# A minibinder against a UBC core domain-containing protein from *Oikopleura dioica*

The target is a UBC core domain-containing protein from *Oikopleura dioica*.

Target sequence: MDVAGKRLQKEIQQLKKKPLDLIWAEPDPKNIKEWHYCFEGPKDTPYEGGFYHGLLKFPAEYPFKPPAIFMYTPNGRYKQNERICTSFSDFHPESWQSTQTISTVLVGLLSFMTEECPNAIGGMQMTKMERKKMAKESGAFNKRNSQFCKLFPYLLERM

Starting binder: SSSSSSDEEVTDAARSIMKYMMSAHPSNVSEKEAEKIMKQFEKVKKAGSSEEVDKQIKKNRKKAKKAKGKKKLLLRIMVLLLRMLRYFQSQDQQ

Structure prediction before any mutation:
């Protein structure tokens, strides 16, 4: 098991010990370097009531290089199925710090999603009304994804 | 469990965000502006209470609604960092 795999195993244990609020993350059982995540939309945001499924792809050089980050669920903020450009993604390795973890990456990504910093994050600027509609539809979208259902069965009854 | 506190991890994440904001061409955040934001962030973090962080989030959001241009951007970045801090405070208390 390489350096990235050893670090990610440690992070699995840390996440079990200290679960995240509003955020779930599960490694692909066939590839520890591919992690699926799910955000629950925070209260008092256009995302409230929504559940947003995405992917982290960790390089062999993790934690010295950042992951690629993707979002699958329509959300009106992050473009679907394209690499997301953030301080924690492989678009900006100069911003990456090797002390960052899956937890800090995902919390940062949720924070960027909910705070609209207009010029700093690759994405889209749909209206609040459109984002609220997408929040209501997100659960049905995720349920049509068999991998989501396999990795996050405990979320299905909530959406 | 790690011997490091989550406060150190949150501070490093905030530094990563500020490095990103300085390098992202549309943001144009200067080194001086980033240092000022980090100083204010550290001050609020040292105060330690979730009530103080919530108060600072509300204050900076209110100012951001009235501000324009670069001032608005800097206030929104501060809110971003404070919401991240508030999230981790909730995790440590539960």
């Amino acid at each position: 098991m390489d350096v990235a795999g050893k670090r990610l195993q440690k992070e699995i244990q840390q996440l079990k010990k200290k679960p995240l609020d509003l955020i779930w993350a599960e490694p692909d059982p066939k590839n520890i370097k591919e992690w699926h995540y799910c955000f629950e939309g925070p209260k008092d945001t256009p995302y409230e009531g929504g559940f947003y499924h995405g992917l982290l792809k960790f390089p062999a050089e993790y934690p010295f290089k950042p992951p690629a980050i993707f979002m699958y669920t329509p959300n009106g903020r992050y473009k679907q199925n394209e690499r997301i450009c953030t301080s924690f993604s492989d678009f900006h390795p100069e911003s990456w710090q090797s002390t960052q973890t899956i937890s800090t990456v995902l919390v940062g990504l949720l924070s960027f999603m909910t705070e609209e910093c207009p010029n700093a994050i690759g994405g889209m600027q749909m209206t609040k009304m459109e984002r609220k509609k997408m929040a209501k539809e997100s659960g049905a979208f995720n349920k049509r994804n068999s991998q989501f259902c396999k990795l996050f069965p405990y979320l299905l009854e909530r959406m | 469990s790690s011997s490091s506190s989550s406060d150190e991890e949150v501070t490093d994440a905030a530094r990563s965000i500020m490095k990103y904001m300085m390098s992202a061409h549309p943001s144009n955040v200067s080194e001086k502006e980033a240092e000022k934001i980090m100083k204010q962030f550290e001050k609020v973090k040292k105060a330690g209470s979730s009530e103080e962080v919530d108060k600072q989030i509300k204050k900076n959001r209110k100012k951001a609604k009235k501000a324009k241009g670069k001032k608005k951007l800097l206030l929104r970045i501060m809110v971003l960092l404070l919401r991240m801090l508030r999230y981790f405070q909730s995790q440590d208390q539960q």

Every structure here is a prediction, and every change in binding is a model's score of a predicted interface, not a laboratory measurement.

## Round 1: S16→N/Y20→L

Both substitutions fall in the binder's first helix. S16 gives way to a larger polar residue, and Y20 trades its aromatic ring for a branched aliphatic chain. The starting design, which is the first baseline, has no pose the model trusts, so what either residue touches is unknown.

Predicted binding is reduced, and the baseline stays. The new version has no trustworthy pose either. Losing the ring at 20 may be part of the cost, but the two changes cannot be separated.

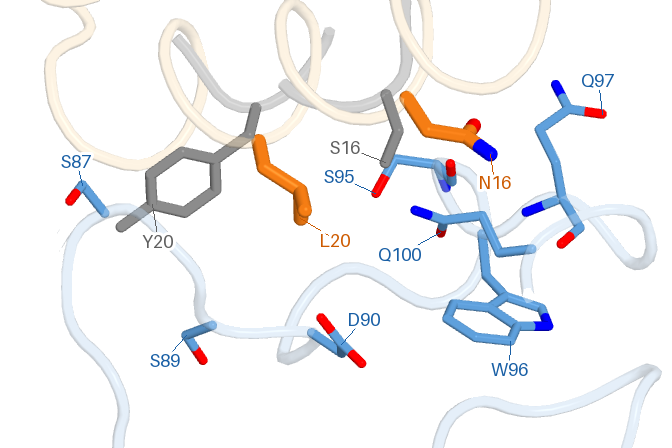
Close-up of S16→N/Y20→L, with the old side chains gray, the new ones orange and target residues including S87, S95, W96 and Q100 blue. These views use one predicted model apiece and draw its polar contacts as dashes; a bond that most other predictions lack is treated as absent in the text.

## Round 2: Y20→R/Y87→L

Y20 in the first helix becomes a long, positively charged arginine, while Y87 in the fourth helix becomes leucine. The baseline still offers no reliable contacts for either tyrosine.

This pair is less likely to bind, by the model, and is not carried forward. Both positions lose an aromatic ring, and 20 also gains a charge. Either could plausibly hurt, but no dependable pose shows which does.

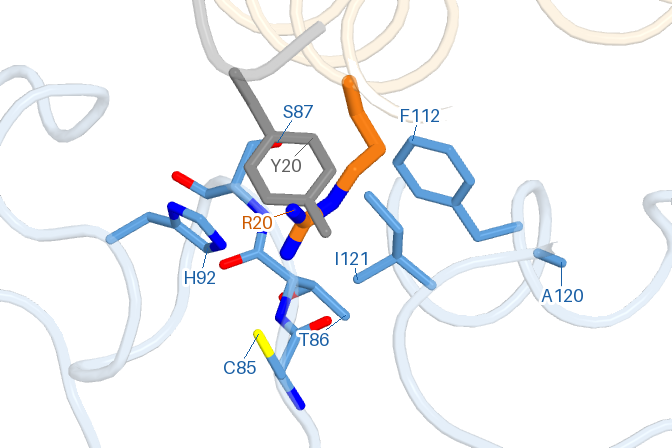
Close-up of Y20→R, with target residues including T86, S87, H92, F112 and I121.

## Round 3: R61→K/L80→S/R83→S

R61 sits in the third helix, L80 and R83 in the fourth. The first change keeps a positive charge, the second swaps a greasy side chain for a small polar one, and the third removes a charge and most of the side chain's length. Their contacts in the baseline are unresolved.

The trio is computed to be unfavorable, so the baseline is kept. One likely contributor is the loss of apolar surface at 80, though the three changes arrive together.

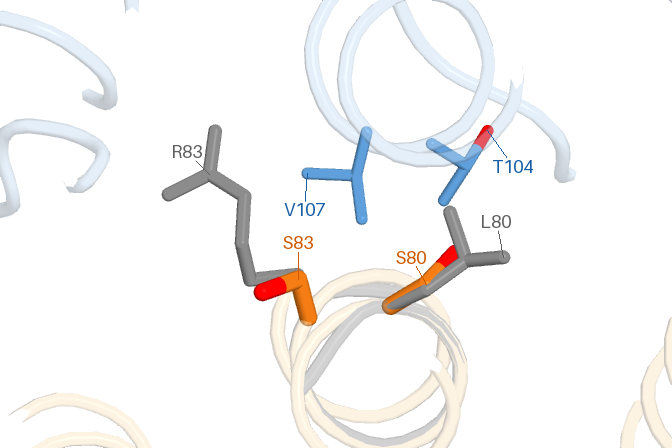
Close-up of L80→S/R83→S, the old binder laid onto the new pose, with target residues T104 and V107.

## Round 4: Y87→W/Q91→L

Two fourth-helix positions change: Y87 takes a larger aromatic ring system, and Q91 exchanges a polar amide for an aliphatic chain. Neither old residue has a contact that can be relied on.

The model predicts diminished binding, and the baseline stands. Extra bulk at 87 or lost polarity at 91 might be to blame, but the contacts do not explain the result.

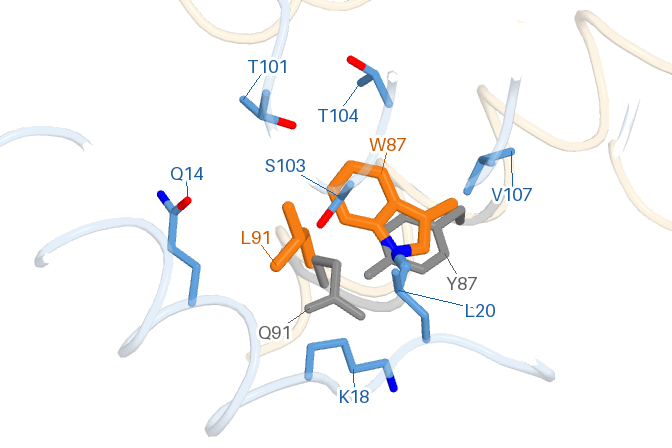
Close-up of Y87→W/Q91→L, the old binder laid onto the new pose, with target residues including K18, L20, S103 and V107.

## Round 5: S23→T/V79→F/F88→E

S23, in the first helix, gains a methyl group. In the fourth helix, V79 grows into phenylalanine and F88 turns from a large aromatic into an acid. What they touch beforehand cannot be said with confidence.

Predicted binding drops, and none of the three is kept. Placing a negative charge where an apolar ring had been is the most drastic of these changes and may weigh most, but that is only an inference.

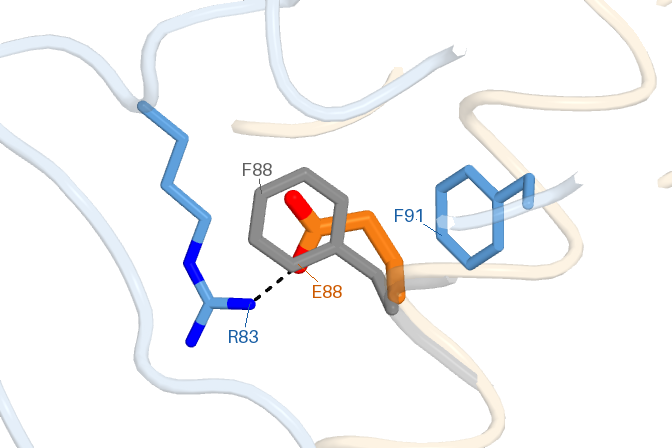
Close-up of F88→E, the old binder laid onto the new pose, with target residues R83 and F91.

## Round 6: D12→G/I17→L

Both positions are in the first helix. D12 loses its charged side chain altogether, and I17 becomes its isomer, leucine. The baseline's contacts here remain undefined.

By the model, this version is less likely to bind, so the baseline does not move. Glycine tends to loosen a helix, which may matter at 12. The change at 17 is subtler, one of shape rather than polarity.

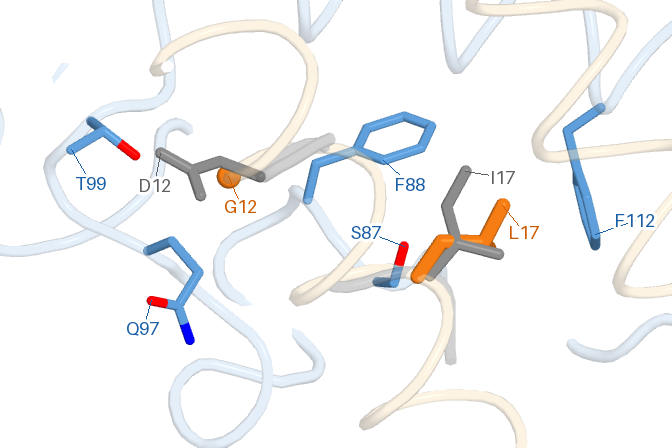
Close-up of D12→G/I17→L, with target residues including S87, Q97, T99 and F112.

## Round 7: Y87→F

This single substitution in the fourth helix keeps the aromatic ring of Y87 and removes only its hydroxyl. The tyrosine's partners on the target are not reliably known.

Predicted binding is reduced, and Y87 stays. Because nothing else changes, the loss belongs to this position. What the hydroxyl does, however, cannot be read from so uncertain a pose.

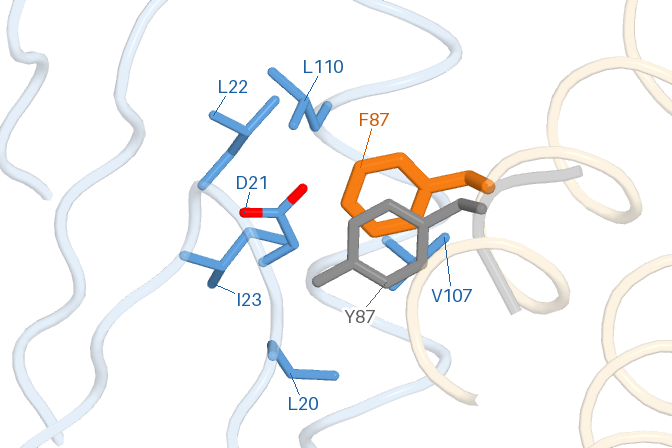
Close-up of Y87→F, with target residues including L20, I23, V107 and L110.

## Round 8: S2→L/P26→G

Both changes are in binder loops: S2, near the start of the chain, becomes apolar, and P26, just after the first helix, becomes glycine. No dependable target contact is known for either.

The pair is predicted to diminish binding and is dropped. Replacing rigid proline with flexible glycine may leave the loop less ordered, though S2→L could also contribute.

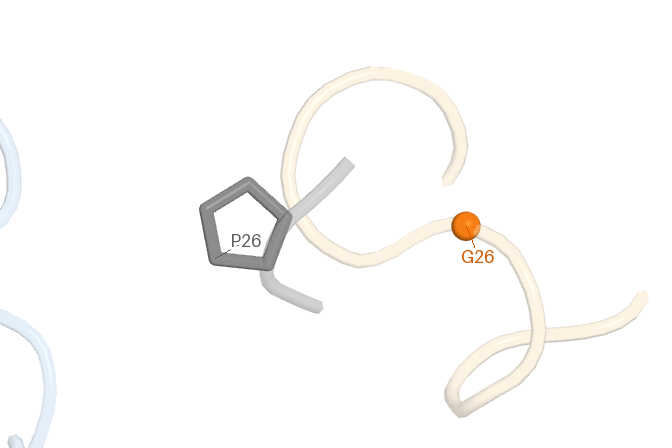
Close-up of P26→G, the old binder laid onto the new pose, with no target residue close enough to be drawn.

## Round 9: S23→M

S23, toward the end of the first helix, is replaced on its own by a long, flexible, apolar methionine. Its surroundings in the baseline are still uncertain.

The substitution is computed to be unfavorable, and serine is retained. An uncharged, greasy chain may simply suit this spot poorly.

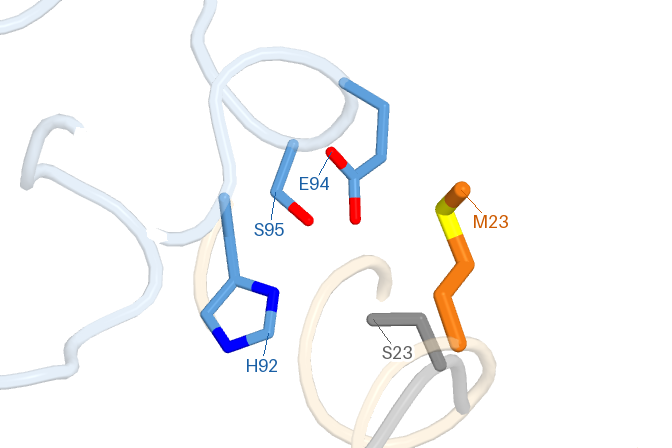
Close-up of S23→M, with target residues H92, E94 and S95.

## Round 10: R15→L/S16→T

Neighbors in the first helix change together. R15 loses its positive charge to an aliphatic chain, and S16 keeps its hydroxyl but gains a methyl group. Neither has an established contact.

Predicted binding falls, leaving the baseline in place. Lost charge at 15 and added bulk at 16 are both possible causes, and the round does not separate them.

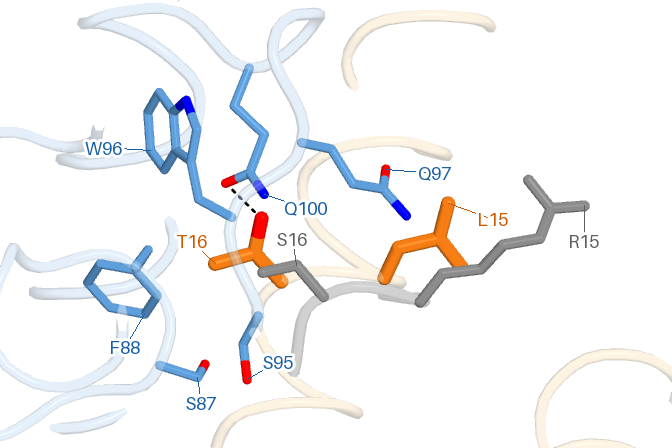
Close-up of R15→L/S16→T, with target residues including S87, S95, W96 and Q100.

## Round 11: S2→A/I17→L/R76→K

The loop residue S2 loses its hydroxyl, I17 in the first helix becomes leucine, and R76 in the fourth helix becomes lysine, keeping its positive charge. The baseline gives no firm contacts for them.

Together they are less likely to bind, by the model, and are not adopted. All three are mild exchanges, and no trusted contact explains the loss.

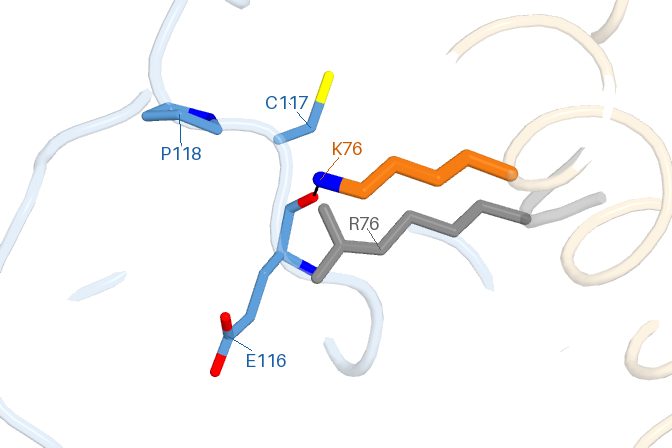
Close-up of R76→K, with target residues E116, C117 and P118.

## Round 12: F88→D

F88, in the fourth helix, is exchanged alone for a short, negatively charged aspartate. Its partners in the baseline are unresolved.

Predicted binding is reduced, so F88 is kept. The likely reason is the loss of a large apolar ring in favor of a charge.

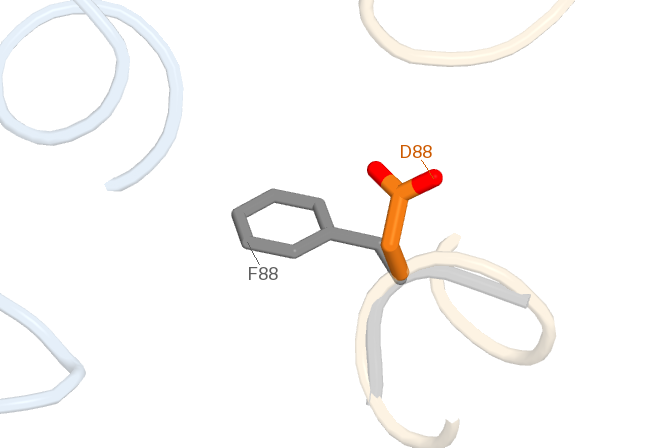
Close-up of F88→D, the old binder laid onto the new pose, with no target residue close enough to be drawn.

## Round 13: Y20→F/L80→I

In the first helix, Y20 keeps its ring but loses its hydroxyl. In the fourth, L80 becomes isoleucine, equally apolar but differently branched. As before, the old residues have no trustworthy contacts.

The pair is predicted to boost binding by a large margin and becomes the new baseline. The model now commits to a pose. In it, F20 lies against the target's C85, T86, S87, H92 and I121, and its backbone hydrogen-bonds to S95. I80 rests on the target's F112 and E115. Apolar side chains probably suit both places, though the credit is shared.

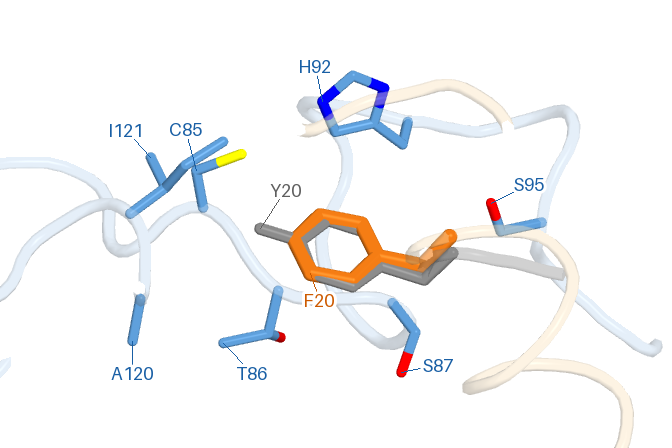
Close-up of Y20→F, with target residues including T86, S87, H92, S95 and I121.

## Round 14: A24→K/H25→F/Y87→M

With a pose to read, the old contacts are visible. A24, at the end of the first helix, packs against the target's H92. H25, in the following loop, hydrogen-bonds through its side chain to the backbone of N119. Y87, in the fourth helix, packs against V107. They become a long cation, an aromatic ring and a flexible thioether.

Predicted binding is improved, and all three are carried forward. K24 makes only slight contact with C85 and H92, while F25 gives up the hydrogen bond and packs on I121. M87 reaches I23, V107 and L110, an apolar group that probably welcomes its greasy chain. Still, Y87→F fared worse alone, before the pose was settled, so M87's own share is unknown.

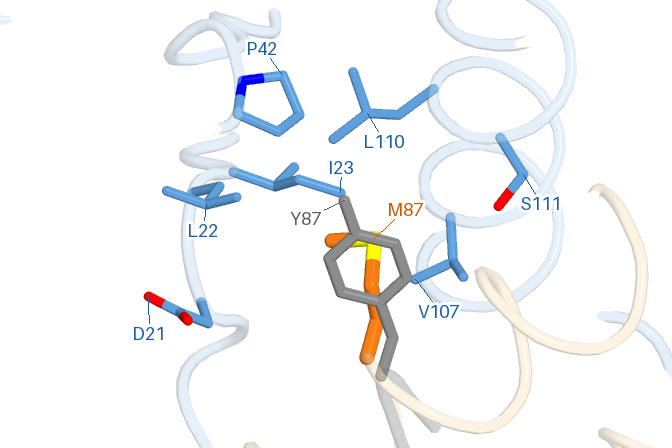
Close-up of Y87→M, with target residues including I23, V107, L110 and S111.

## Round 15: R83→Q

R83, in the fourth helix, hydrogen-bonds to both the backbone and side chain of the target's T114 and forms a salt bridge with E115. Glutamine keeps some length and polarity but carries no charge.

The substitution is computed to be favorable, and Q83 joins the baseline. It gives up the salt bridge and hydrogen-bonds instead to S111, including its backbone, and to T114. A neutral amide may suit these hydroxyl-bearing residues better than a full charge does. As a lone change, it earns the gain itself.

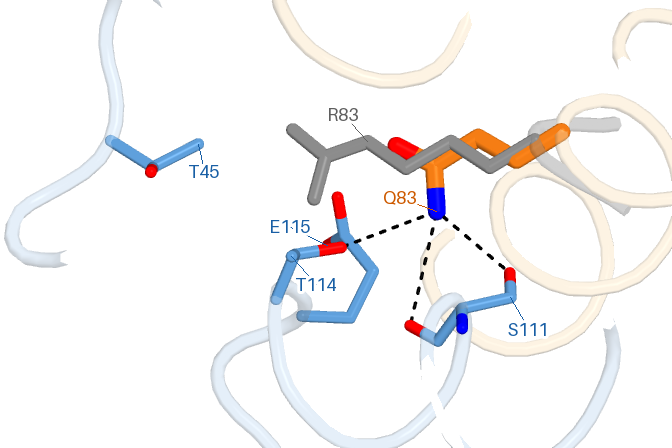
Close-up of R83→Q, with target residues T45, S111, T114 and E115.

## Round 16: S2→L/D12→A/K19→L/K71→E

S2, in the N-terminal loop, only grazes the target's K18. In the first helix, D12 hydrogen-bonds to T99 and, through its backbone, to Q97, while K19 packs on S95. K71, in the fourth helix, has no lasting contact. Two of the changes add apolar chains, one trims an acid to a methyl group, and one reverses a charge.

The set is more likely to bind, by the model, and replaces the baseline. L2 loses its faint contact, A12 packs on Q97, L19 stays against S95, and E71 remains clear of the target. Nearby, the binder's S16 gains a hydrogen bond to the backbone of S87, while Q83 loses one to S111. The contacts do not show which change helps.

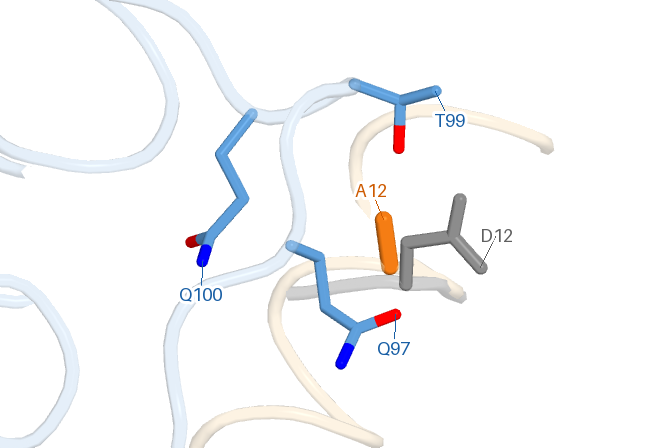
Close-up of D12→A, with target residues Q97, T99 and Q100.

## Round 17: V10→I/S23→K/Q91→A

V10 and S23 are in the first helix; V10 has no steady partner, and S23 just brushes the target's E94. Q91, in the fourth helix, packs on K18 and L20 and hydrogen-bonds to the backbone of K18. The replacements are a slightly larger aliphatic, a long cation and a small methyl side chain.

Predicted binding improves again, and the trio enters the baseline. I10 lightly meets T104, and A91 keeps only weak contact with K18, P19 and L20. K23 packs on E94 and forms a salt bridge with it, a pairing of opposite charges that probably helps, although the round does not isolate it.

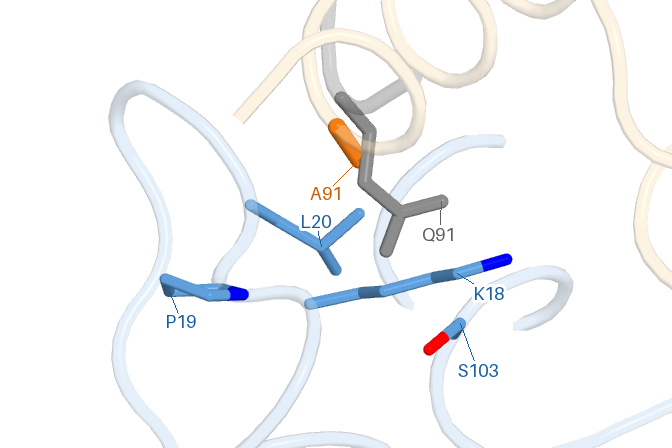
Close-up of Q91→A, with target residues K18, P19, L20 and S103.

## Round 18: E9→Q/K23→R/F25→I

In the first helix, E9 hydrogen-bonds to the target's T101 and packs on T101 and T104, while K23 holds its salt bridge with E94. F25, in the loop beyond, lightly touches P118, N119 and I121. E9 loses its charge, K23 keeps one, and F25 loses its ring.

Predicted binding is essentially unchanged, and the baseline is retained. Q9 preserves E9's contacts, which suggests that polarity matters more here than charge. R23 still packs on E94 but without the salt bridge, and I25 has no steady contact.

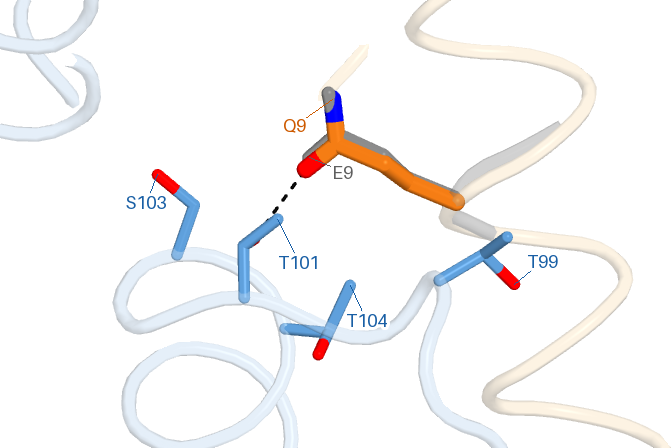
Close-up of E9→Q, with target residues T99, T101, S103 and T104.

## The final design

The best design overall is the one set in Round 17, predicted to bind far better than the start and with a confident modelled interface.

Final binder: SLSSSSDEEITAAARSIMLFMMKKFPSNVSEKEAEKIMKQFEKVKKAGSSEEVDKQIKKNRKKAKKAKGKEKLLLRIMVILLQMLRMFQSADQQ

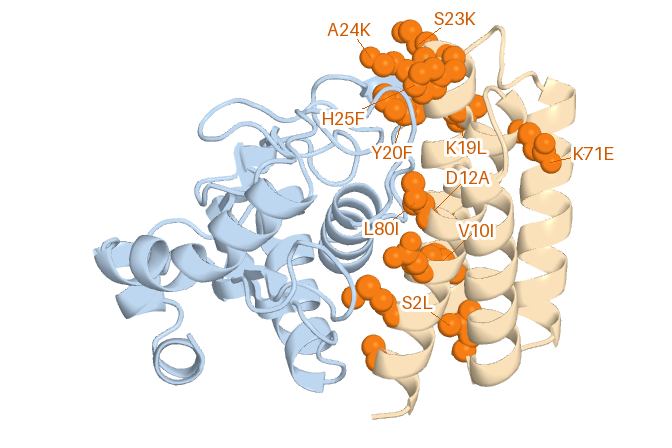
The whole final complex, with the target pale blue, the binder pale orange and the side chains that differ from the start shown as orange spheres.

## What this target wants from a binder

The predictions favor two binder helices, the first and the fourth, that combine apolar packing with a few well-placed polar contacts.

In the first helix, position 20 favors phenylalanine, which packs on the target's T86, S87 and H92. Leucine and arginine there both came with losses, though always alongside another change. I17 and M21 add apolar contact with F112. I17→L sat in two losing combinations, so isoleucine is the safer choice, not a proven need. Small residues serve at 12, 13 and 16, where A12 and A13 pack near Q97, T99, Q100 and T104, and S16 hydrogen-bonds to Q100 and to the backbones of S87 and S95. Position 9 needs a polar side chain for T101, and position 23 favors a cation facing E94. Methionine at 23 did worse by itself.

In the fourth helix, 80 and 87 call for apolar chains: I80 against F112 and E115, M87 against I23, V107 and L110. F88 should stay a large apolar ring, packed on S103, T104 and V107; aspartate there reduced predicted binding on its own. Position 83 favors a neutral, polar glutamine near T114.

Charge works best where it has a partner. R61 and R76 both pair with E115, and D92 pairs with K18. The things to avoid are acids at 88, a polar side chain at 80 and the loss of the ring at 20. The last two cautions rest on combined changes, and most of the early losses were judged without a reliable pose, so they remain guides to test.